# Side-chain replacements in a minibinder against a bacterial cupin domain-containing protein

The target is a bacterial cupin domain-containing protein.

Target sequence: MWGPCPPFLPKGCGISVLHGDPAQNNADIFLKVPANSILPRHWHTSAERMVLVSGELHVTYDGHRTAVLKPGTYAYGPAKLPHKAECKKGGPCILFIAFESPVDAVPSEGAPKK

Starting binder sequence: MSVEDRAVEKAVELARRYGLEPDERKLRKHIRIAHEEFKDLKDGRAAMRLFLAFALLANTKGPLPPEVAGYMADEVAKVLEED

Structure prediction before any mutation:
Amino acid sequence: MWGPCPPFLPKGCGISVLHGDPAQNNADIFLKVPANSILPRHWHTSAERMVLVSGELHVTYDGHRTAVLKPGTYAYGPAKLPHKAECKKGGPCILFIAFESPVDAVPSEGAPKK
Amino acid sequence: MSVEDRAVEKAVELARRYGLEPDERKLRKHIRIAHEEFKDLKDGRAAMRLFLAFALLANTKGPLPPEVAGYMADEVAKVLEED
Repeated sequence: MWGPCPPFLPKGCGISVLHGDPAQNNADIFLKVPANSILPRHWHTSAERMVLVSGELHVTYDGHRTAVLKPGTYAYGPAKLPHKAECKKGGPCILFIAFESPVDAVPSEGAPKK
Repeated sequence: MSVEDRAVEKAVELARRYGLEPDERKLRKHIRIAHEEFKDLKDGRAAMRLFLAFALLANTKGPLPPEVAGYMADEVAKVLEED
């Protein structure tokens, strides 16, 4: 059973805690988003180390080219760097994500440039 | 016995065979998720196995070599696929 996502993430989003406590350092989670969904621009307090488990996810960090994640692809997201993503057609995108600090997600459409 | 119960039983059996201590509650949770998400997905067999390998690595105590995790994931997935 999937737990809830922050409300700004698409309907059908789910989180499952794989290891640790998301309120503490060093939690691991699975994140699911449905095929054809948009993850709006957001950032995390923590860096993210990620592996895509299923689907095809296109991720764009501010100032960087869009990365294409396929099953088995590793990605690193620095702390506080805003990014957006799209889960492509063909099935849900499921990510393994290791966080260094407590898990959060902060929407940032129109986020400050500094 | 449900297919999910048999898959959990297989996971626990294999973990103990390799001298690992399984967290049965977390394994059951993730086995149930894997069954629900991947059973009807086109090309879902490989995704299910990768998902299960992460779940097994995270939810058994002890050193689990990657090739053993892959074998265990494959055996658990085969049980789920008997639906």

All structures, and all judgments of whether binding rises, falls or holds, are computed rather than measured.

## Helix 3 and the target's hydrophobic strands

Trial 1 replaces F with R at position 54 and A with G at position 58, both in binder helix 3. The variant scores below the starting design, which remains the reference, the best design so far. Binder F54 lies against target F30, V51, V53 and F96, whereas R54 reaches only the phenylalanines. Binder G58 trades alanine's contact with target L18 for a backbone hydrogen bond to target H19. A charge on a nonpolar surface and a helix-weakening glycine are both plausible costs, but the trial cannot separate them.

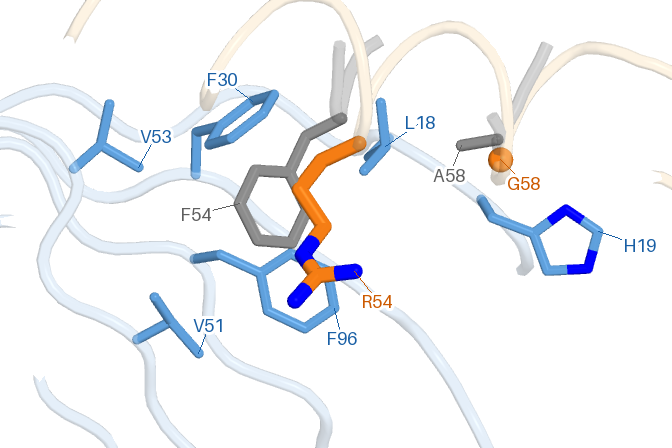
F to R at position 54 and A to G at position 58, with old side chains in gray, new in orange, and target L18, H19, F30, V51, V53 and F96 in blue. The close-ups each come from a single predicted structure, whose polar contacts are dashed; the text goes by what most predictions agree on, which may be fewer bonds.

Trial 2 changes F to Y at position 51 in helix 3. Computed binding goes down, and F51 stays. Either ring rests on target F30, V53 and I94, so the added hydroxyl may be poorly accommodated among nonpolar neighbors. Binder K29 and H30 also shift their hydrogen bonds from target S16 to the backbone of target V17.

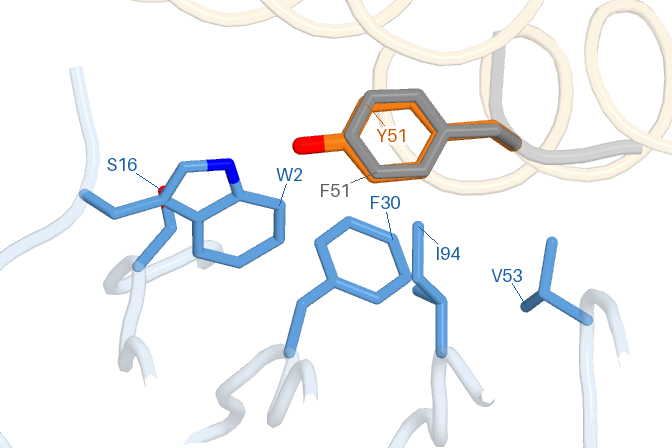
F to Y at position 51, with target W2, S16, F30, V53 and I94.

Trial 3, F to L at position 54, is predicted to bind more tightly and becomes the reference. Leucine keeps the contacts with target F30 and F96 but gives up target V51 and V53. Meanwhile, binder A47 reaches target V53, and binder L41 leaves target P92. The smaller side chain may let helix 3 settle more comfortably on the strands, even though it touches less of them itself.

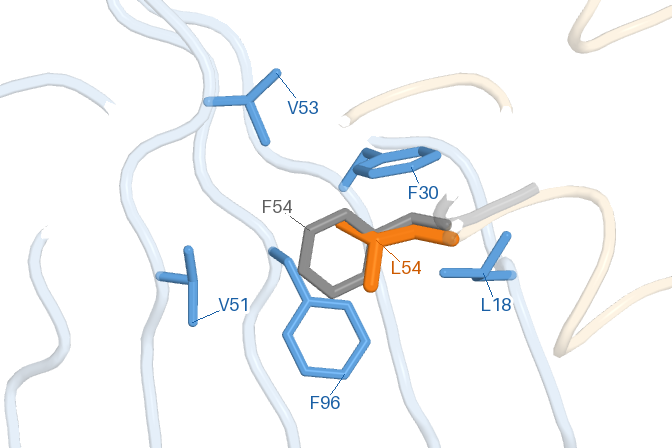
F to L at position 54, with target L18, F30, V51, V53 and F96.

Trial 4 combines F to Y at position 38, in helix 2, with L to W at position 54. It scores far below the reference, and neither replacement is kept. Binder F38 touches target I94, while Y38 instead meets target S54 and hydrogen-bonds to it. Binder W54 adds target V51 to leucine's contacts, but binder A47 loses target V53. The bulky indole may undo the fit that leucine allows, although the tyrosine could also be responsible.

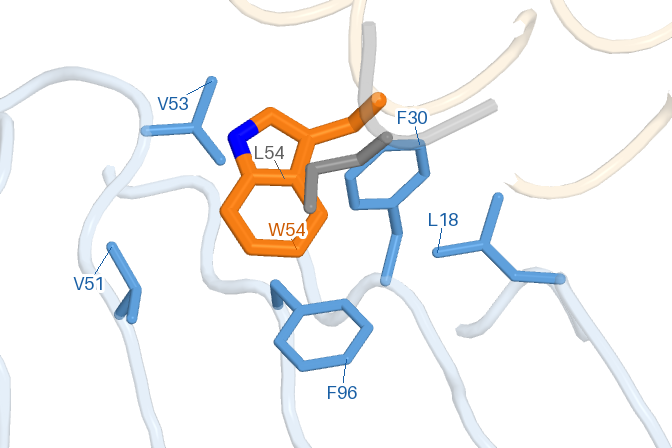
L to W at position 54, with target L18, F30, V51, V53 and F96.

## In and around the hydrophobic patch

In trial 5, N to H at position 59 in helix 3, computed binding goes up, and H59 is carried forward. Asparagine hydrogen-bonds to the backbone of target L18, whereas histidine lies against that residue without the bond. The hydrogen bond from binder K29 to target S16 also disappears. Covering the leucine with a ring may be worth more than polar contacts for which water competes.

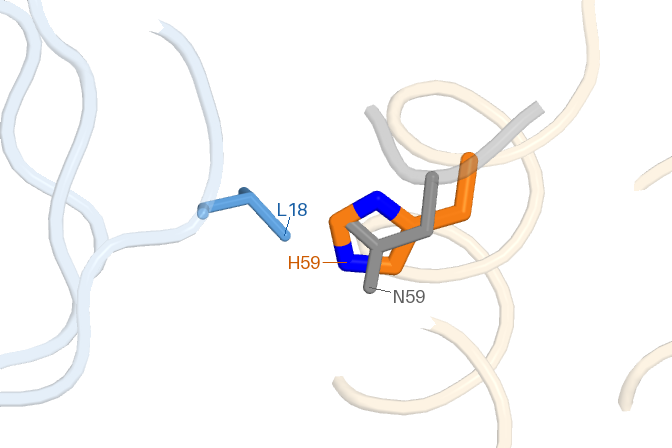
N to H at position 59, beside target L18.

Trial 6 changes A to T at position 47 in helix 3. The variant is predicted to bind more weakly and is set aside. Both residues touch target V53 and S54, so the contacts do not explain the result. Threonine's branched side chain may fit less easily, and it generally favors helices less than alanine does.

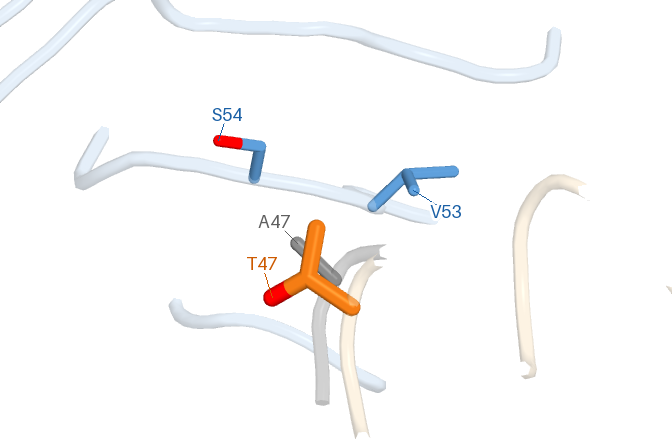
A to T at position 47, beside target V53 and S54.

With I to K at position 33 in helix 2, trial 7 scores far below the reference, which keeps I33. Isoleucine sits against target M1 and W2. Lysine still touches W2 and reaches target S16, but exchanges the packing on M1 for a hydrogen bond to its backbone. A flexible, charged side chain appears to be a poor substitute for compact hydrophobic cover here.

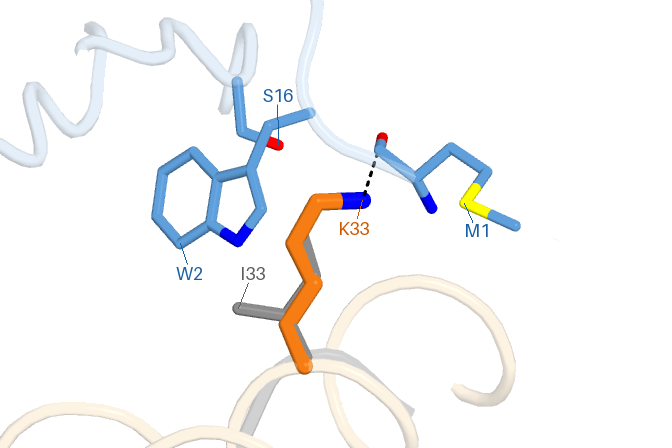
I to K at position 33, with target M1, W2 and S16.

Trial 8 changes L to Y at position 54. Computed binding goes down sharply, and L54 stays. Tyrosine contacts target F30 and F96 just as leucine does, while binder I33 loses target M1 and binder L41 regains target P92. These shifts hardly account for so large a drop. Taken with the phenylalanine, arginine and tryptophan variants, the result suggests that this site prefers a moderately sized aliphatic group.

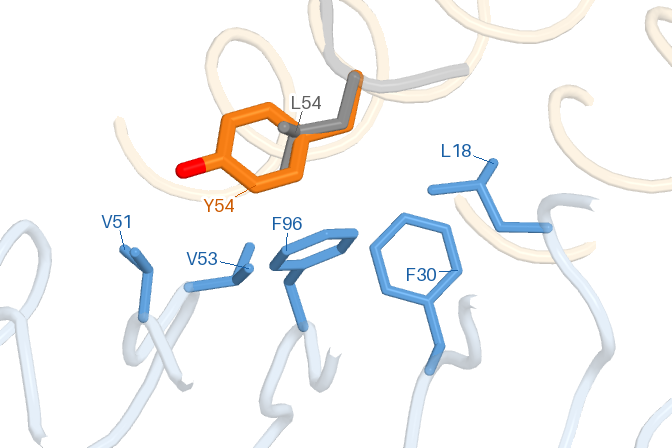
L to Y at position 54, with target L18, F30, V51, V53 and F96.

## Helix 4, outside the contact surface

Trial 9 pairs G to F at position 70 with D to E at position 74. The variant scores above the reference, and both replacements are carried forward. Neither position makes a lasting contact with the target before or after, and the contact gained is elsewhere, between binder L41 and target P92. Both new residues favor helices more than the old ones, so a steadier helix 4 is a possible indirect explanation. Neither replacement can be credited alone.

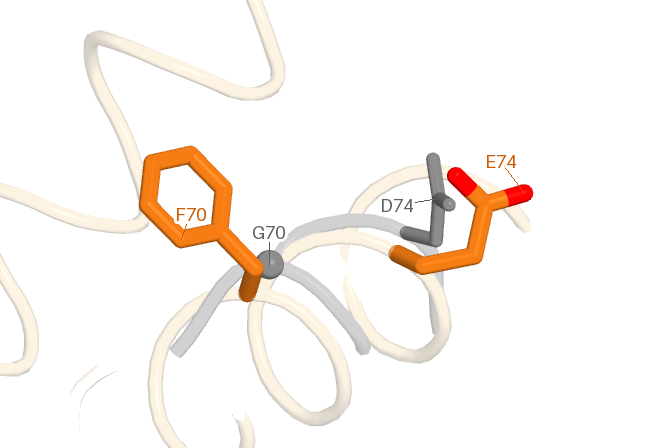
G to F at position 70 and D to E at position 74, with no target residue near enough to be drawn.

## Polar side chains near target W2, L18 and K32

Trial 10, E to V at position 37 in helix 2, is predicted to bind much more weakly and is dropped. Binder E37 hydrogen-bonds to target W2, forms a salt bridge with target K32, and lies against both of them and target I94. Valine only grazes target W2, P92 and I94, and binder A47 loses target V53. The loss of glutamate's reach and carboxylate probably explains the decline.

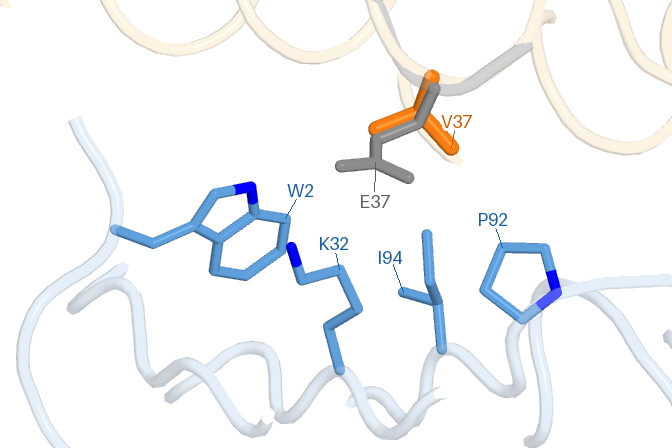
E to V at position 37, with target W2, K32, P92 and I94.

Trial 11 changes H to K at position 59 and scores far below the reference, so H59 is retained. Lysine touches target L18, as histidine does, and restores the backbone hydrogen bond seen with asparagine. Both residues that make this bond thus fare worse than histidine, suggesting that a compact, largely neutral ring matters more than the bond.

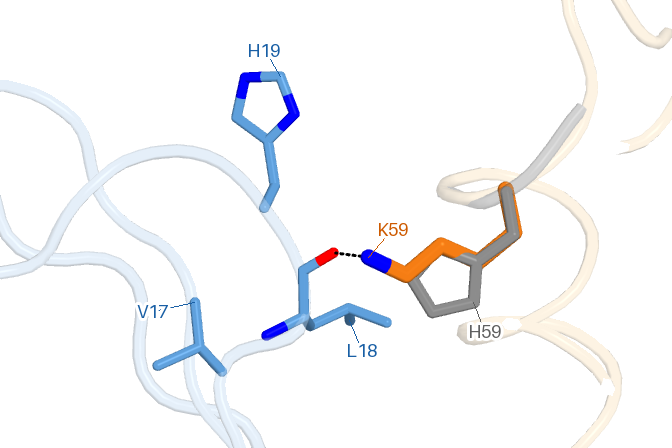
H to K at position 59, with target V17, L18 and H19.

In trial 12, H to V at position 30 in helix 2, computed binding goes down steeply, and the reference stands. Binder H30 hydrogen-bonds to target S16 while resting on target L18 and F30. Valine merely brushes L18. Histidine seems suited to this boundary because its ring offers both a polar nitrogen and a flat face for packing.

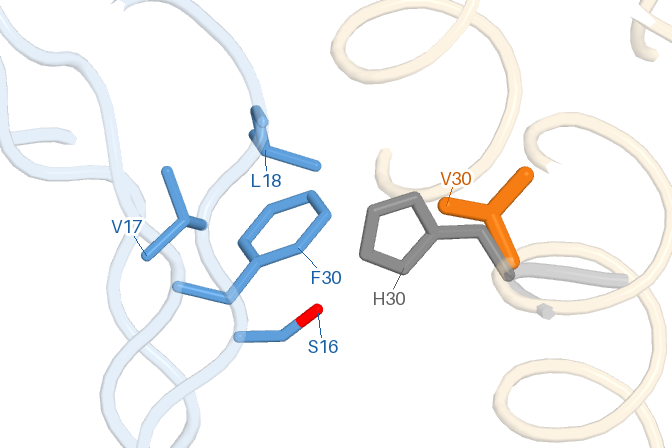
H to V at position 30, with target S16, V17, L18 and F30.

## The contact face of helices 2 and 3

Trial 13 combines F to L at position 51 with V to L at position 79, in helix 4. The pair is predicted to bind more weakly and is not kept. Binder L51 retains target F30 but no longer reaches target V53 or I94, and position 79 has no persistent target contact with either side chain. Reduced coverage at position 51 is the likelier cause, although an effect of L79 on the binder's fold is not excluded.

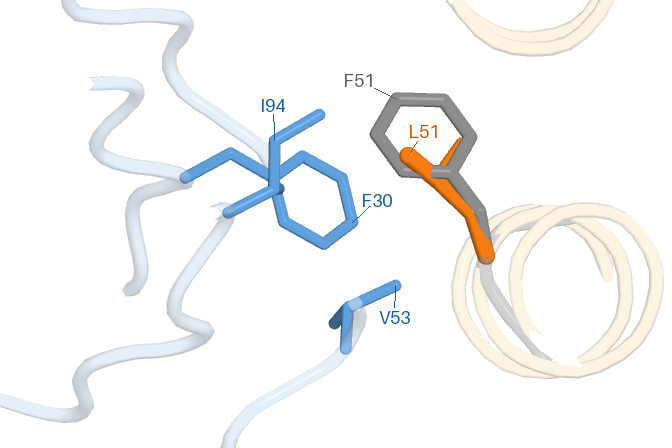
F to L at position 51, with target F30, V53 and I94.

Trial 14 makes the replacement A to T at position 47, now in the reference carrying F70 and E74. It scores far below that reference, and A47 stays. Threonine again preserves the contacts with target V53 and S54, but this time binder E37 loses its packing against target K32, and binder L41 leaves target P92. Extra bulk here may disturb neighboring parts of the interface.

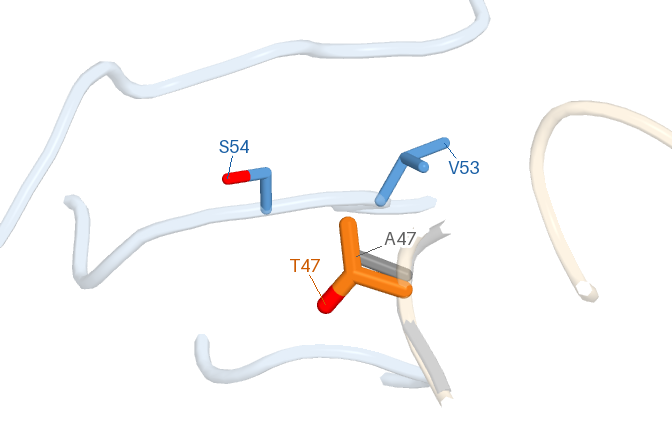
A to T at position 47, with target V53 and S54.

Trial 15 changes E to D at position 37 and L to H at position 50, in helix 3. Computed binding goes down markedly, and both are discarded. Binder D37 keeps the hydrogen bond to target W2 and the salt bridge with target K32, but no longer packs against K32 or target I94. Binder L50 rests on target V53, which H50 scarcely reaches. Binder A47 and F51 also lose V53, and binder L54 loses target F96. The pattern suggests a general loosening of helix 3, though neither replacement is isolated.

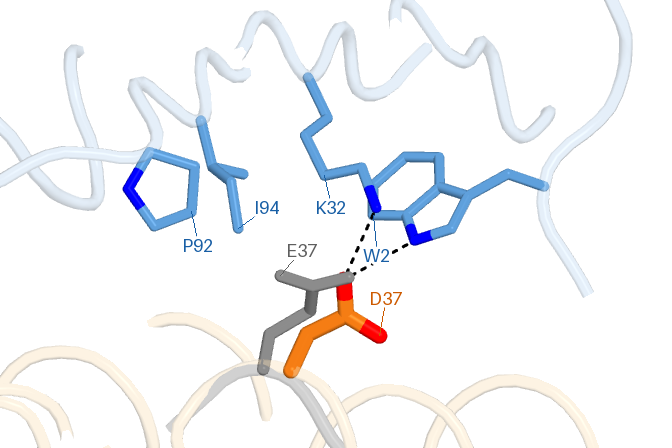
E to D at position 37, with target W2, K32, P92 and I94.

Trial 16 joins I to L at position 33 with E to D at position 37. The variant scores below the reference and is not adopted. Binder L33 touches target M1 and W2 as isoleucine does, while D37 keeps glutamate's interactions with target W2 and K32 but misses target I94. The shorter acid, the altered branching at position 33, or both may be responsible. The milder drop hints that H50 contributes to the loss in trial 15.

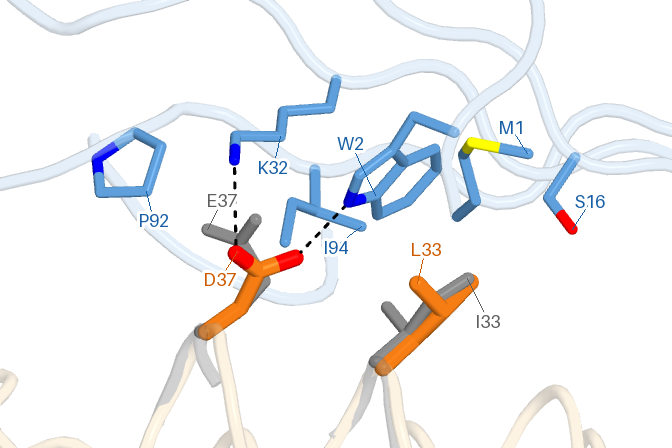
I to L at position 33 and E to D at position 37, with target M1, W2, S16, K32, P92 and I94.

## The whole interface

The best design is that of trial 9, which carries L54, H59, F70 and E74. It is predicted to bind far more tightly than the starting design, and its interface is modelled with confidence.

Final binder sequence: MSVEDRAVEKAVELARRYGLEPDERKLRKHIRIAHEEFKDLKDGRAAMRLFLALALLAHTKGPLPPEVAFYMAEEVAKVLEED

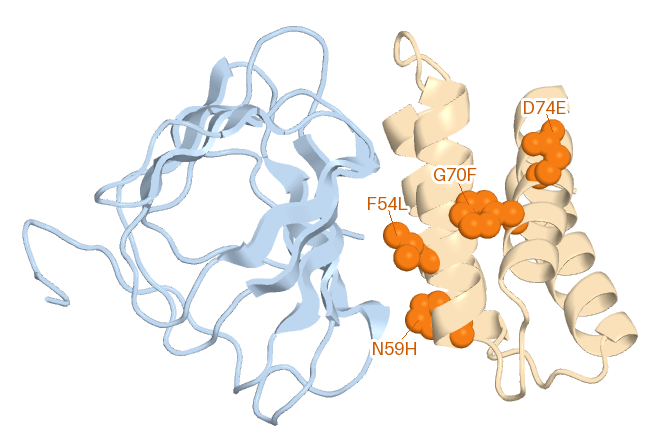
The final complex, with the target in pale blue, the binder in pale orange and the side chains that differ from the start as orange spheres.

The predictions favor a closely fitted nonpolar face on binder helix 3. It has a small A47 against target V53 and S54, L50 on target V53, an aromatic F51 spanning target F30, V53 and I94, and a medium-sized L54 on target F30 and F96. Binder A58 and the H59 ring cover target L18.

On helix 2, they favor histidine at position 30 beside target S16, L18 and F30, a hydrophobic I33 on target M1 and W2, and a glutamate at position 37 long enough to engage target W2, K32 and I94 together. Binder F38 adds nonpolar contact with target I94, and the F70 and E74 pair appears to help indirectly.

The predictions disfavor tyrosine at positions 51 and 54, threonine at 47, lysine at 33 and 59, and valine at 30 and 37. Against this target, matching side-chain size and preserving the polar contacts of binder H30 and E37 appear to matter more than adding hydrogen bonds.